# Edits to an antibody Fv against a Roseivirga Mut7-C RNAse domain-containing protein

Target sequence, possibly one domain of the protein: MRCSSGKIQYDSQQLAEDALIDQHIYKGFAEHQGPQNVYECRDCGYWHMTSKNAERLPRLQEMIDSGEMRKKQQASQWERRF

Starting Fv: VH: DVQLQESGPGLVKPSQSLSLTCSVTGYSIDGDLPWSWIRQFPGNKLEWMGYIYDDEVLGFNPSLKSRFSITRDTSKNQFFLKLNSVTTEDTATYYCTRMADFLDPADFWGQGTSVTVSS VL: DIQLTQTTSSLSASLGDRVTISCRASQDIFAYLNWYQQKPDGTVKLLIYYTNTLESGVPSRFTASGSGRDYSLAISNLEQEDIATYFCQQYLGGLITFGGGTKLEIK

The predicted pose of the binder on its target:
């Protein structure tokens, strides 16, 4: 059942983080575009993504800094060509 | 309750611009969710046009390229579609929608507005 | 682009029946698939998102499943209100696409 905020509910922090990373990889967001972190909602008790007033998820930042995010994004586009 | 309502002219001549308004009640468009436009051609084919988050279009159908824009006016709780250089192939029912997050379920739709492009 | 094929464009069934609507993607879409219901008056609502998660307010007689390229929507105990066209929709990557729709009629 969905939160009154209208956001998708993730059962755990890990699930929300995995979804956030998938969005960046497959949607090809630039560094500051798209969802930036996850949080536990006090109203519904589930996890949501957000891009407003959020520190960037450490895992996302590490992937950006190391160049891994860009490499995965490029690989995703490359696979779709074939 | 969240409600979306499309409005605009139902008839547009070829080569002109199509402009549509989505009026939203029951939820602020300045919230933490994206807003989109979808159209349905004769014969039922649905086509996603694009979405806006804040004042930035984060995704759009590349077939629309430079013809397409989405903007918003948070003071009126409205967002807008502009499609330039229309042809008869742009004849469709146009829907505005809310997206539930960047994973893109369109959870609320307007009633749709019919637009015919005809000389 | 990722194409979604709903091979059955129209389907006729009786009240109380169980029907299944199929959707096949042109490539693996990793469960990023939604189902929508469009009533005859043109109104559209989200039924199911992320393959099999039921949207709030949708009756439990709607179920869905799938993985990889193959997905399905099942409706049990058909009711008159289920007369509609059903669309699948994928959201892998930035380009969102829809299936061609399956129109359900009650005979």
């Amino acid at each position: 059942m969905r939160c009154s905020s209208g956001k998708i509910q993730y059962d755990s922090q890990q699930l929300a983080e995995d979804a956030l990373i998938d969005q960046h990889i497959y949607k090809g967001f630039a560094e500051h575009q798209g969802p930036q972190n996850v949080y536990e909602c006090r109203d519904c008790g589930y996890w949501h993504m957000t891009s407003k007033n959020a520190e960037r998820l450490p895992r996302l930042q590490e992937m950006i800094d190391s160049g891994e995010m860009r490499k995965k994004q490029q690989a995703s586009q490359w696979e779709r060509r074939f | 309750d969240v409600q979306l309502q499309e409005s605009g002219p139902g008839l547009v001549k070829p080569s002109q611009s199509l402009s549509l308004t989505c009026s939203v009640t029951g939820y602020s468009i300045d919230g933490d969710l994206p807003w989109s436009w979808i159209r349905q051609f004769p014969g039922n084919k649905l086509e996603w046009m694009g979405y806006i988050y804040d004042d930035e279009v984060l995704g759009f159908n590349p077939s629309l390229k430079s013809r397409f824009s989405i903007t918003r006016d948070t003071s009126k709780n409205q967002f807008f579609l502009k499609l330039n250089s229309v042809t008869t192939e742009d004849t469709a029912t146009y829907y505005c929608t809310r997206m539930a997050d960047f994973l893109d379920p369109a959870d609320f739709w307007g009633q749709g507005t019919s637009v015919t492009v005809s000389s | 682009d990722i194409q979604l094929t709903q091979t059955t464009s129209s389907l006729s069934a009786s009240l109380g029946d169980r029907v299944t609507i199929s959707c096949r993607a042109s490539q693996d879409i990793f469960a990023y698939l939604n189902w929508y219901q469009q009533k005859p008056d043109g109104t559209v609502k989200l039924l199911i998102y992320y393959t099999n998660t039921l949207e709030s307010g949708v009756p439990s007689r709607f179920t869905a499943s799938g993985s990889g390229r193959d997905y399905s929507l099942a409706i049990s105990n058909l009711e008159q209100e289920d007369i509609a066209t059903y669309f699948c929709q994928q959201y892998l990557g930035g380009l969102i696409t829809f299936g061609g729709g399956t129109k359900l009629e009650i005979k």

The target is a Mut7-C RNAse domain-containing protein from Roseivirga. Binder residues carry the prefix H: (heavy chain) or L: (light chain), and unprefixed residues belong to the target. Numbering is sequential along each chain and follows no antibody scheme. All structures and binding outcomes are computed predictions, not measurements.

The site is rich in positive charge. The starting heavy chain meets the target's N-terminal loop, including Arg2, Lys7 and Ile8, along with Gly34, Pro35 and the stretch from Met49 to Lys52. The light chain also reaches the N-terminus and contacts the helical residues Tyr26, Lys27 and Arg80.

(1) H:p.Asp32Thr/H:p.Tyr51Arg/H:p.Leu103Arg is predicted to bind far worse than the starting design, which remains the running best. Beforehand, H:Asp32 in CDR-H1 forms a salt bridge with Lys7 and a hydrogen bond to Thr50. H:Tyr51 in CDR-H2 grazes Phe29, and H:Leu103 in CDR-H3 lies against Tyr10, Gln23 and Met49. The variant cannot be placed reliably, so its contacts are unknown. Removing an acid and adding two arginines plausibly suits this basic site poorly, but no single edit can be blamed.

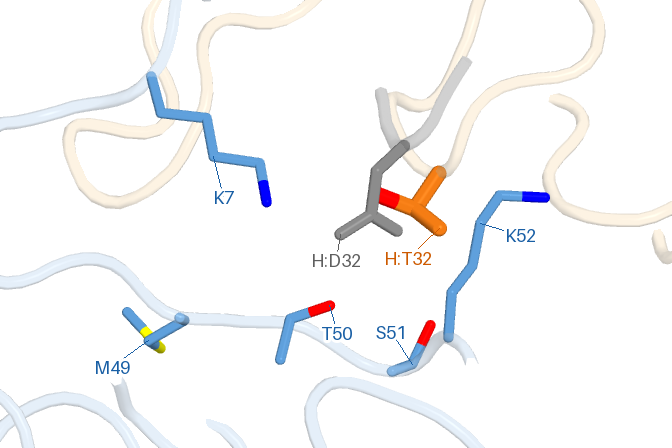
H:p.Asp32Thr is laid onto the earlier pose near Lys7, Thr50 and Lys52, with the old side chain gray, the new one orange and target residues blue. In every panel, a dashed line is a polar contact in that particular model; the description keeps to bonds found in a majority of the models.

(2) H:p.Leu103Gln/L:p.Leu92Asn/L:p.Gly94Ser comes out about level in the prediction and is not kept. H:Gln103 trades the leucine's packing for contact with Ile8 and a hydrogen bond to Tyr10. In CDR-L3, L:Asn92 gives up packing against Tyr26 and Arg80 but bonds to Arg80 through its backbone, while L:Ser94 rests against Lys27. Elsewhere, L:Tyr91 loses its backbone hydrogen bond to Lys27. Gains and losses appear to cancel.

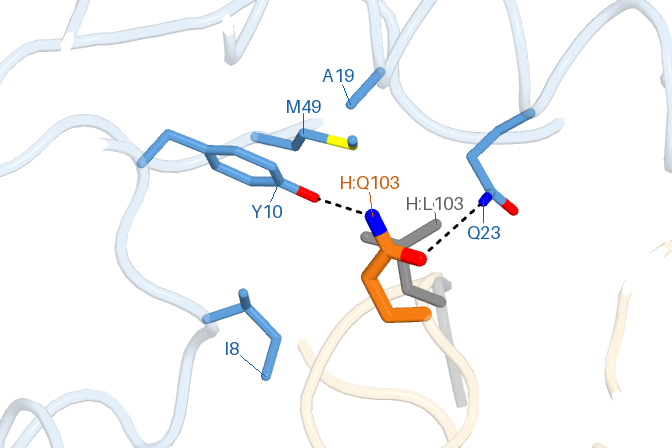
H:p.Leu103Gln is shown with Ile8, Tyr10, Gln23 and Met49.

(3) H:p.Tyr53Lys/H:p.Leu103Asp/L:p.Gly93Ser leaves predicted binding about the same, and the running best stands. H:Lys53 in CDR-H2 keeps the tyrosine's hydrogen bond to Ser51, but loses its packing and brings a like charge near Lys52. H:Asp103 makes no lasting contact, and L:Ser93 only brushes Tyr26 and Lys27. New contacts with Ser51 from H:Asp32 and H:Phe102 may compensate, and the packing of H:Leu103 seems dispensable here.

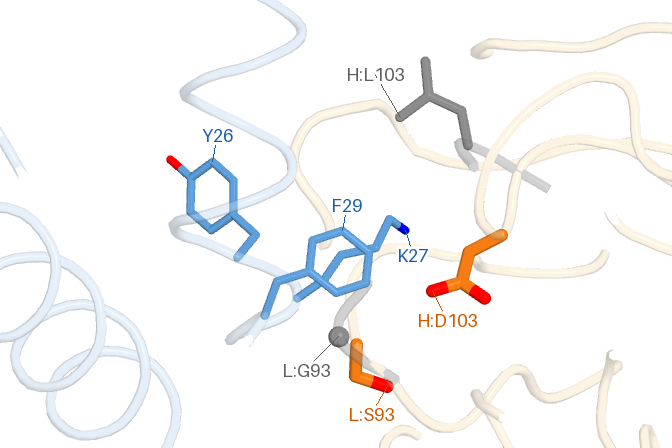
H:p.Leu103Asp/L:p.Gly93Ser is shown with Tyr26, Lys27 and Phe29, with the old binder laid onto the new pose.

(4) With H:p.Tyr53Lys/H:p.Asp104Leu/L:p.Tyr91Asp, the modelled interaction gets stronger, and all three edits enter the running best. H:Lys53 again keeps the bond to Ser51. In CDR-H3, H:Leu104 leans on Lys27, whereas the aspartate had no stable partner. In CDR-L3, L:Asp91 retains the backbone hydrogen bond to Lys27 and adds a salt bridge. A lysine offers both a hydrocarbon stem and a charged tip, so engaging both may explain the gain, although the edits are not tested separately.

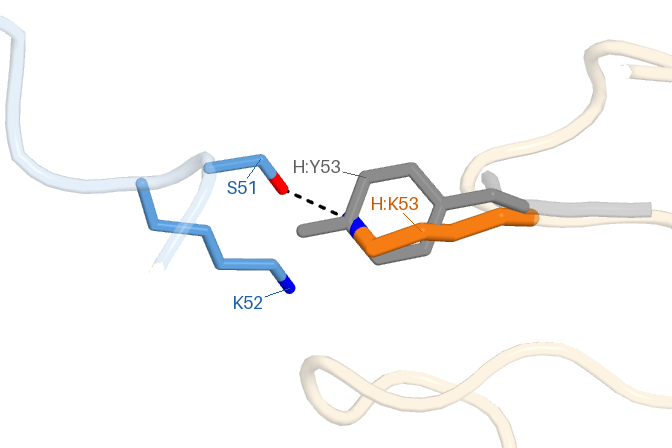
H:p.Tyr53Lys is shown beside Ser51 and Lys52.

(5) H:p.Asp32Gly/H:p.Leu33Pro/H:p.Leu104Met comes out far behind in the prediction and is dropped. In the running best, H:Asp32 pairs with Lys7 and hydrogen-bonds to Thr50 and Ser51, H:Leu33 covers Gly6 and Lys7, and H:Leu104 touches Lys27. No dependable pose emerges for the variant. A flexible glycine beside a constrained proline could reshape CDR-H1, but the share of each edit is unknown.

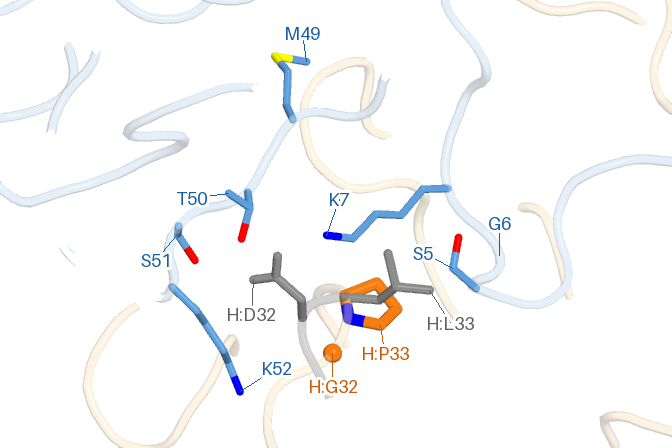
H:p.Asp32Gly/H:p.Leu33Pro is laid onto the earlier pose near Gly6, Lys7, Thr50, Ser51 and Lys52.

(6) H:p.Arg98Asp is predicted to bind far worse and is not carried forward. H:Arg98, at the base of CDR-H3, sits close to the like charge of Arg2, so an acid might seem a better partner. Instead, the model finds no convincing arrangement of the complex. The target contacts do not explain this. An arginine at this position often supports the shape of CDR-H3, and that role may outweigh the repulsion.

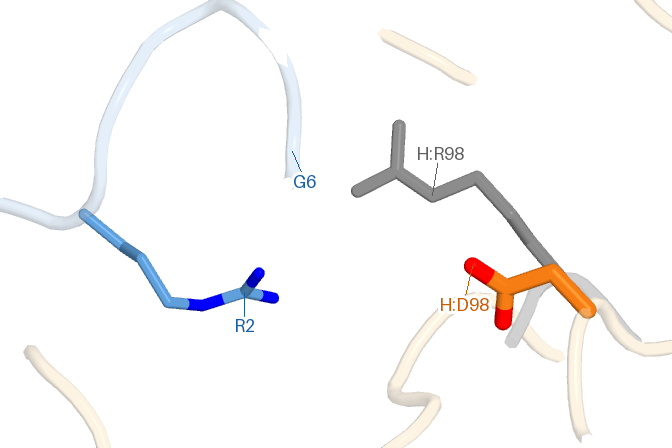
H:p.Arg98Asp is laid onto the earlier pose near Arg2 and Gly6.

(7) H:p.Ala100Gln comes out ahead in the prediction and joins the running best. The alanine in CDR-H3 scarcely reaches the N-terminal loop. Glutamine lies along Arg2, Lys7 and Ile8 and hydrogen-bonds to the backbone of Gly6 and Ile8. Its length and its amide, which can both donate and accept hydrogen bonds, probably suit this exposed main chain. Elsewhere, H:Asp32 gains a salt bridge with Lys52 and L:Phe30 meets Ser76, while H:Asp107 and L:Glu55 lose packing against Arg2.

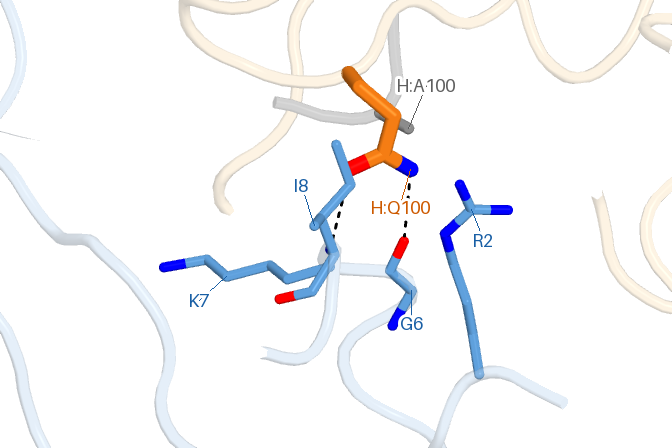
H:p.Ala100Gln is shown with Arg2, Gly6, Lys7 and Ile8.

(8) With H:p.Leu33Lys, the modelled interaction gets much weaker, so the leucine stays. H:Leu33 rests on Gly6, and the lysine variant has no trustworthy pose. A positive charge near Lys7, or the loss of hydrophobic support for CDR-H1, could be responsible. This sensitivity is consistent with design 5, which places proline here.

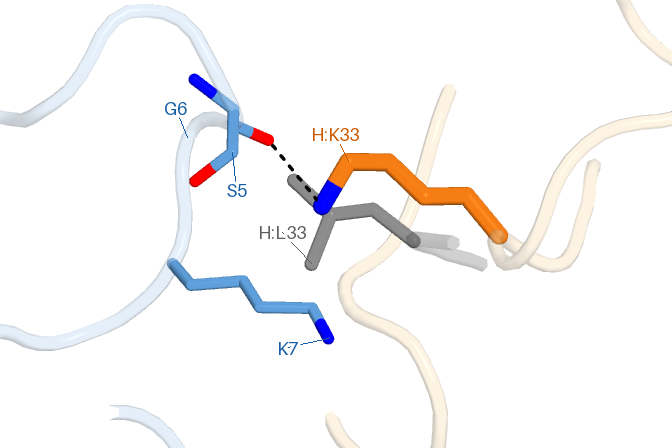
H:p.Leu33Lys is shown with Ser5, Gly6 and Lys7.

(9) L:p.Tyr49Ser falls far behind in the prediction and is discarded. The framework residue L:Tyr49 sits against Ile8, whereas serine makes no persistent target contact. The small hydroxyl side chain presumably cannot replace an aromatic ring as cover for this hydrophobic residue.

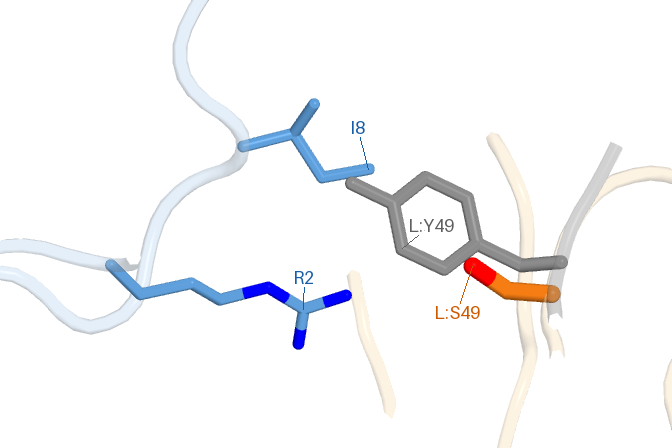
L:p.Tyr49Ser is shown with Arg2 and Ile8.

(10) H:p.Pro105Phe is predicted to bind better and becomes part of the running best. The CDR-H3 proline has no regular contact with the target, while phenylalanine reaches Ile8. Added nonpolar packing is the likely reason, in keeping with design 9, though removing proline may also relax the loop.

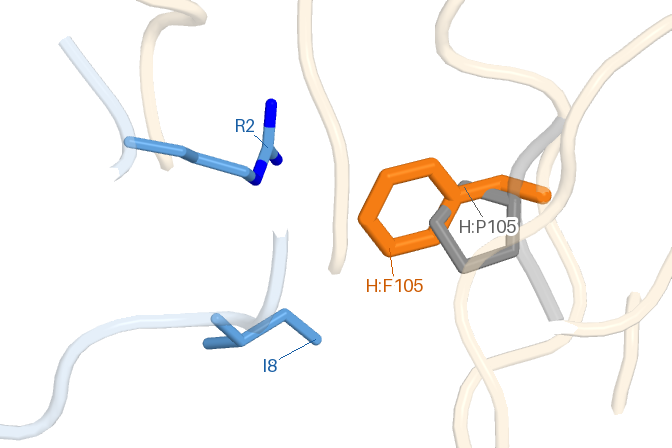
H:p.Pro105Phe is shown with Arg2 and Ile8.

(11) L:p.Glu55Asp leaves the modelled interaction essentially unchanged and is not adopted. Either acid at this CDR-L2 position forms a salt bridge with Arg2, so the pairing appears to tolerate a shorter side chain. The neighbouring L:Ser56 loses its hydrogen bond to the Met1 backbone at no evident cost.

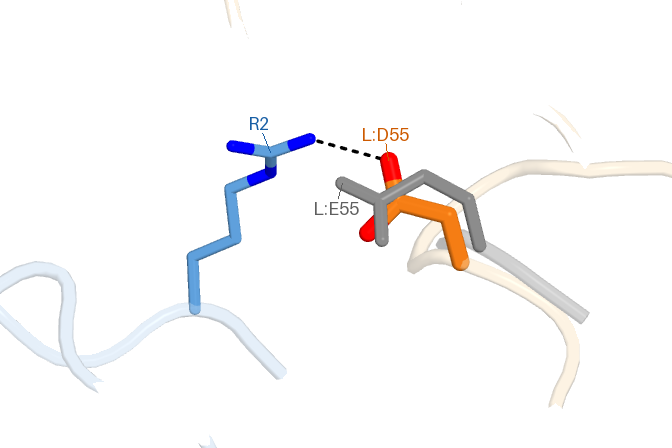
L:p.Glu55Asp is shown beside Arg2.

(12) H:p.Asp32Tyr is predicted to bind about as well as the running best, which is retained. The aspartate's salt bridges with Lys7 and Lys52 disappear, and the tyrosine lies against Ser5 and Lys7. Ring packing may make up for the lost charge pairs. Losing this acid is therefore unlikely, by itself, to explain designs 1 and 5.

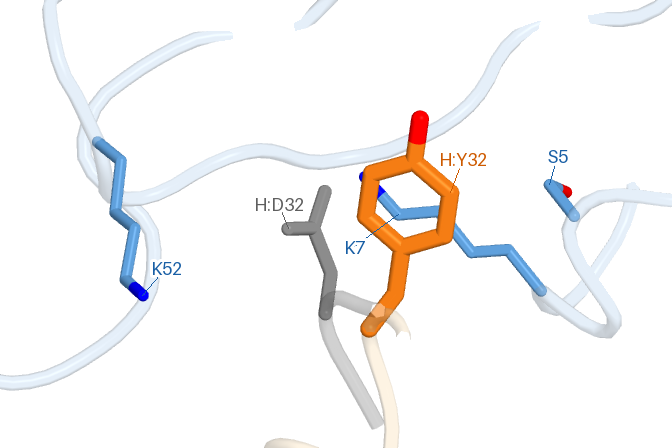
H:p.Asp32Tyr is shown with Ser5, Lys7 and Lys52.

(13) L:p.Ser56Trp comes out roughly even in the prediction and is not kept. Tryptophan replaces the serine's hydrogen bond to the Met1 backbone with packing against that residue, and L:Asp28 no longer lies near the like charge of Glu79. A chain terminus is often mobile, so covering it may offer little.

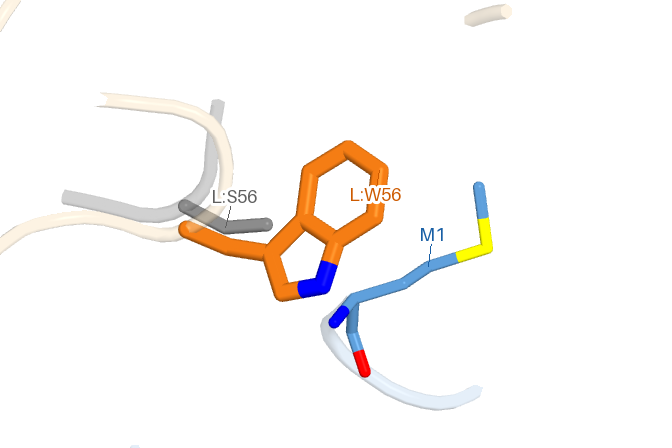
L:p.Ser56Trp is shown beside Met1.

(14) H:p.Asp54Tyr/H:p.Phe105Arg/L:p.Ser56Asp makes the modelled interaction much weaker, and none of the edits is kept. H:Tyr54 in CDR-H2 loses the aspartate's salt bridge with Lys52 and finds no replacement. H:Arg105 still touches Ile8 but puts a positive charge near Arg2, while L:Asp56 exchanges the Met1 bond for a salt bridge with Arg2. H:Asp32 also loses its bridge to Lys52, and H:Tyr27 its bond to Ser5, although H:Gln100 and H:Phe102 gain contacts. The lost Lys52 pairing and new repulsion plausibly outweigh the gains, but the edits cannot be separated.

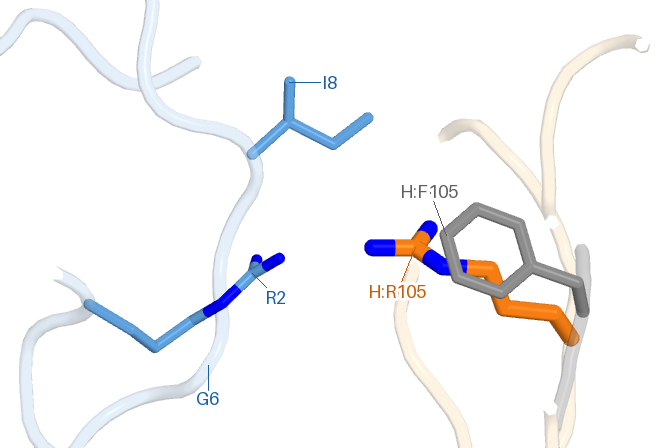
H:p.Phe105Arg is shown with Arg2, Gly6 and Ile8.

(15) H:p.Asp32Glu/H:p.Phe102Tyr/L:p.Leu92Tyr is predicted to bind worse and is set aside. H:Glu32 keeps the Lys7 salt bridge and bonds to Thr50, but loses the Lys52 bridge. In CDR-H3, H:Tyr102 stays against Gly34, Pro35 and Met49 and adds hydrogen bonds to Ser51. L:Tyr92 bonds to Arg80 and the Tyr26 backbone but leaves Lys27. In CDR-L1, L:Gln27 and L:Tyr32 lose their hydrogen bonds to Arg80 and Gln23, respectively. The larger side chains may gain their bonds by disturbing the neighbouring fit.

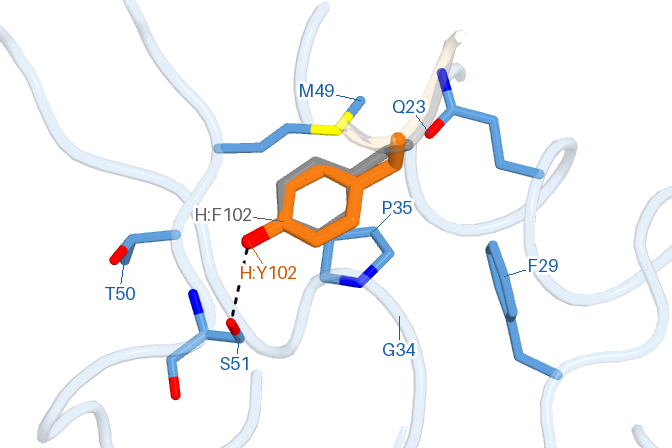
H:p.Phe102Tyr is shown with Gly34, Pro35, Met49 and Ser51.

(16) L:p.Gly94Glu makes no clear difference to predicted binding, and the running best stands. Neither residue at this CDR-L3 position holds a contact with the target. An extra acid without a partner appears to add little, even against a basic site.

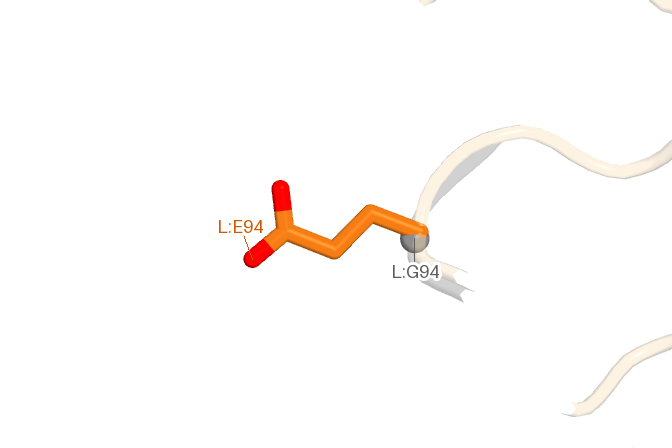
L:p.Gly94Glu is shown with no target residue close enough to be drawn.

The overall best is design 10, which carries H:p.Tyr53Lys/H:p.Ala100Gln/H:p.Asp104Leu/H:p.Pro105Phe/L:p.Tyr91Asp. It is predicted to bind far better than the starting design, and its interface is modelled with confidence.

Final Fv: VH: DVQLQESGPGLVKPSQSLSLTCSVTGYSIDGDLPWSWIRQFPGNKLEWMGYIKDDEVLGFNPSLKSRFSITRDTSKNQFFLKLNSVTTEDTATYYCTRMQDFLLFADFWGQGTSVTVSS VL: DIQLTQTTSSLSASLGDRVTISCRASQDIFAYLNWYQQKPDGTVKLLIYYTNTLESGVPSRFTASGSGRDYSLAISNLEQEDIATYFCQQDLGGLITFGGGTKLEIK

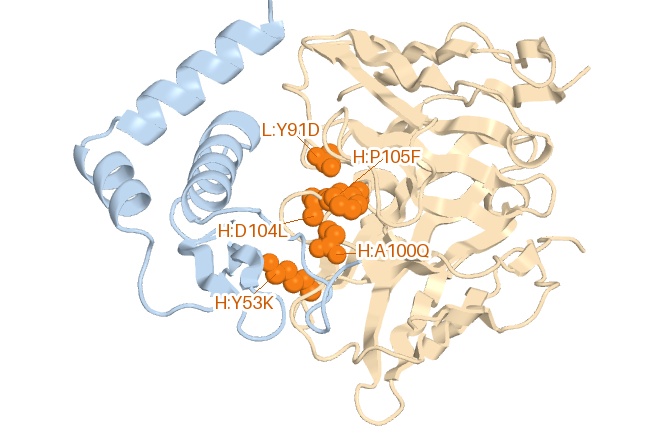
The whole final complex is shown with the target pale blue, the binder pale orange and the side chains that differ from the start as orange spheres.

The predictions favor a close fit to the target's N-terminal loop. The clearest evidence, from single edits, supports glutamine at H:100 to bond with the backbone, aromatic rings at H:105 and L:49 to cover Ile8, and leucine at H:33 against Gly6. Around this core, the best model pairs acids with particular basic residues: H:Asp107 and L:Glu55 with Arg2, H:Asp54 with Lys52, and L:Asp91 with Lys27, though their individual contributions are not isolated. H:Phe102 supplies nonpolar packing at Pro35 and Met49, as L:Phe30 and L:Leu92 do at Tyr26 and Arg80.

The predictions tolerate tyrosine at H:32, aspartate at L:55, tryptophan at L:56 and glutamate at L:94 without rewarding them. They disfavor shrinking L:Tyr49 to serine, enlarging H:32, H:102 and L:92 together, and designs that add positive charge beside the N-terminal loop. They also disfavor replacing the existing H:Arg98 with aspartate, despite its closeness to Arg2.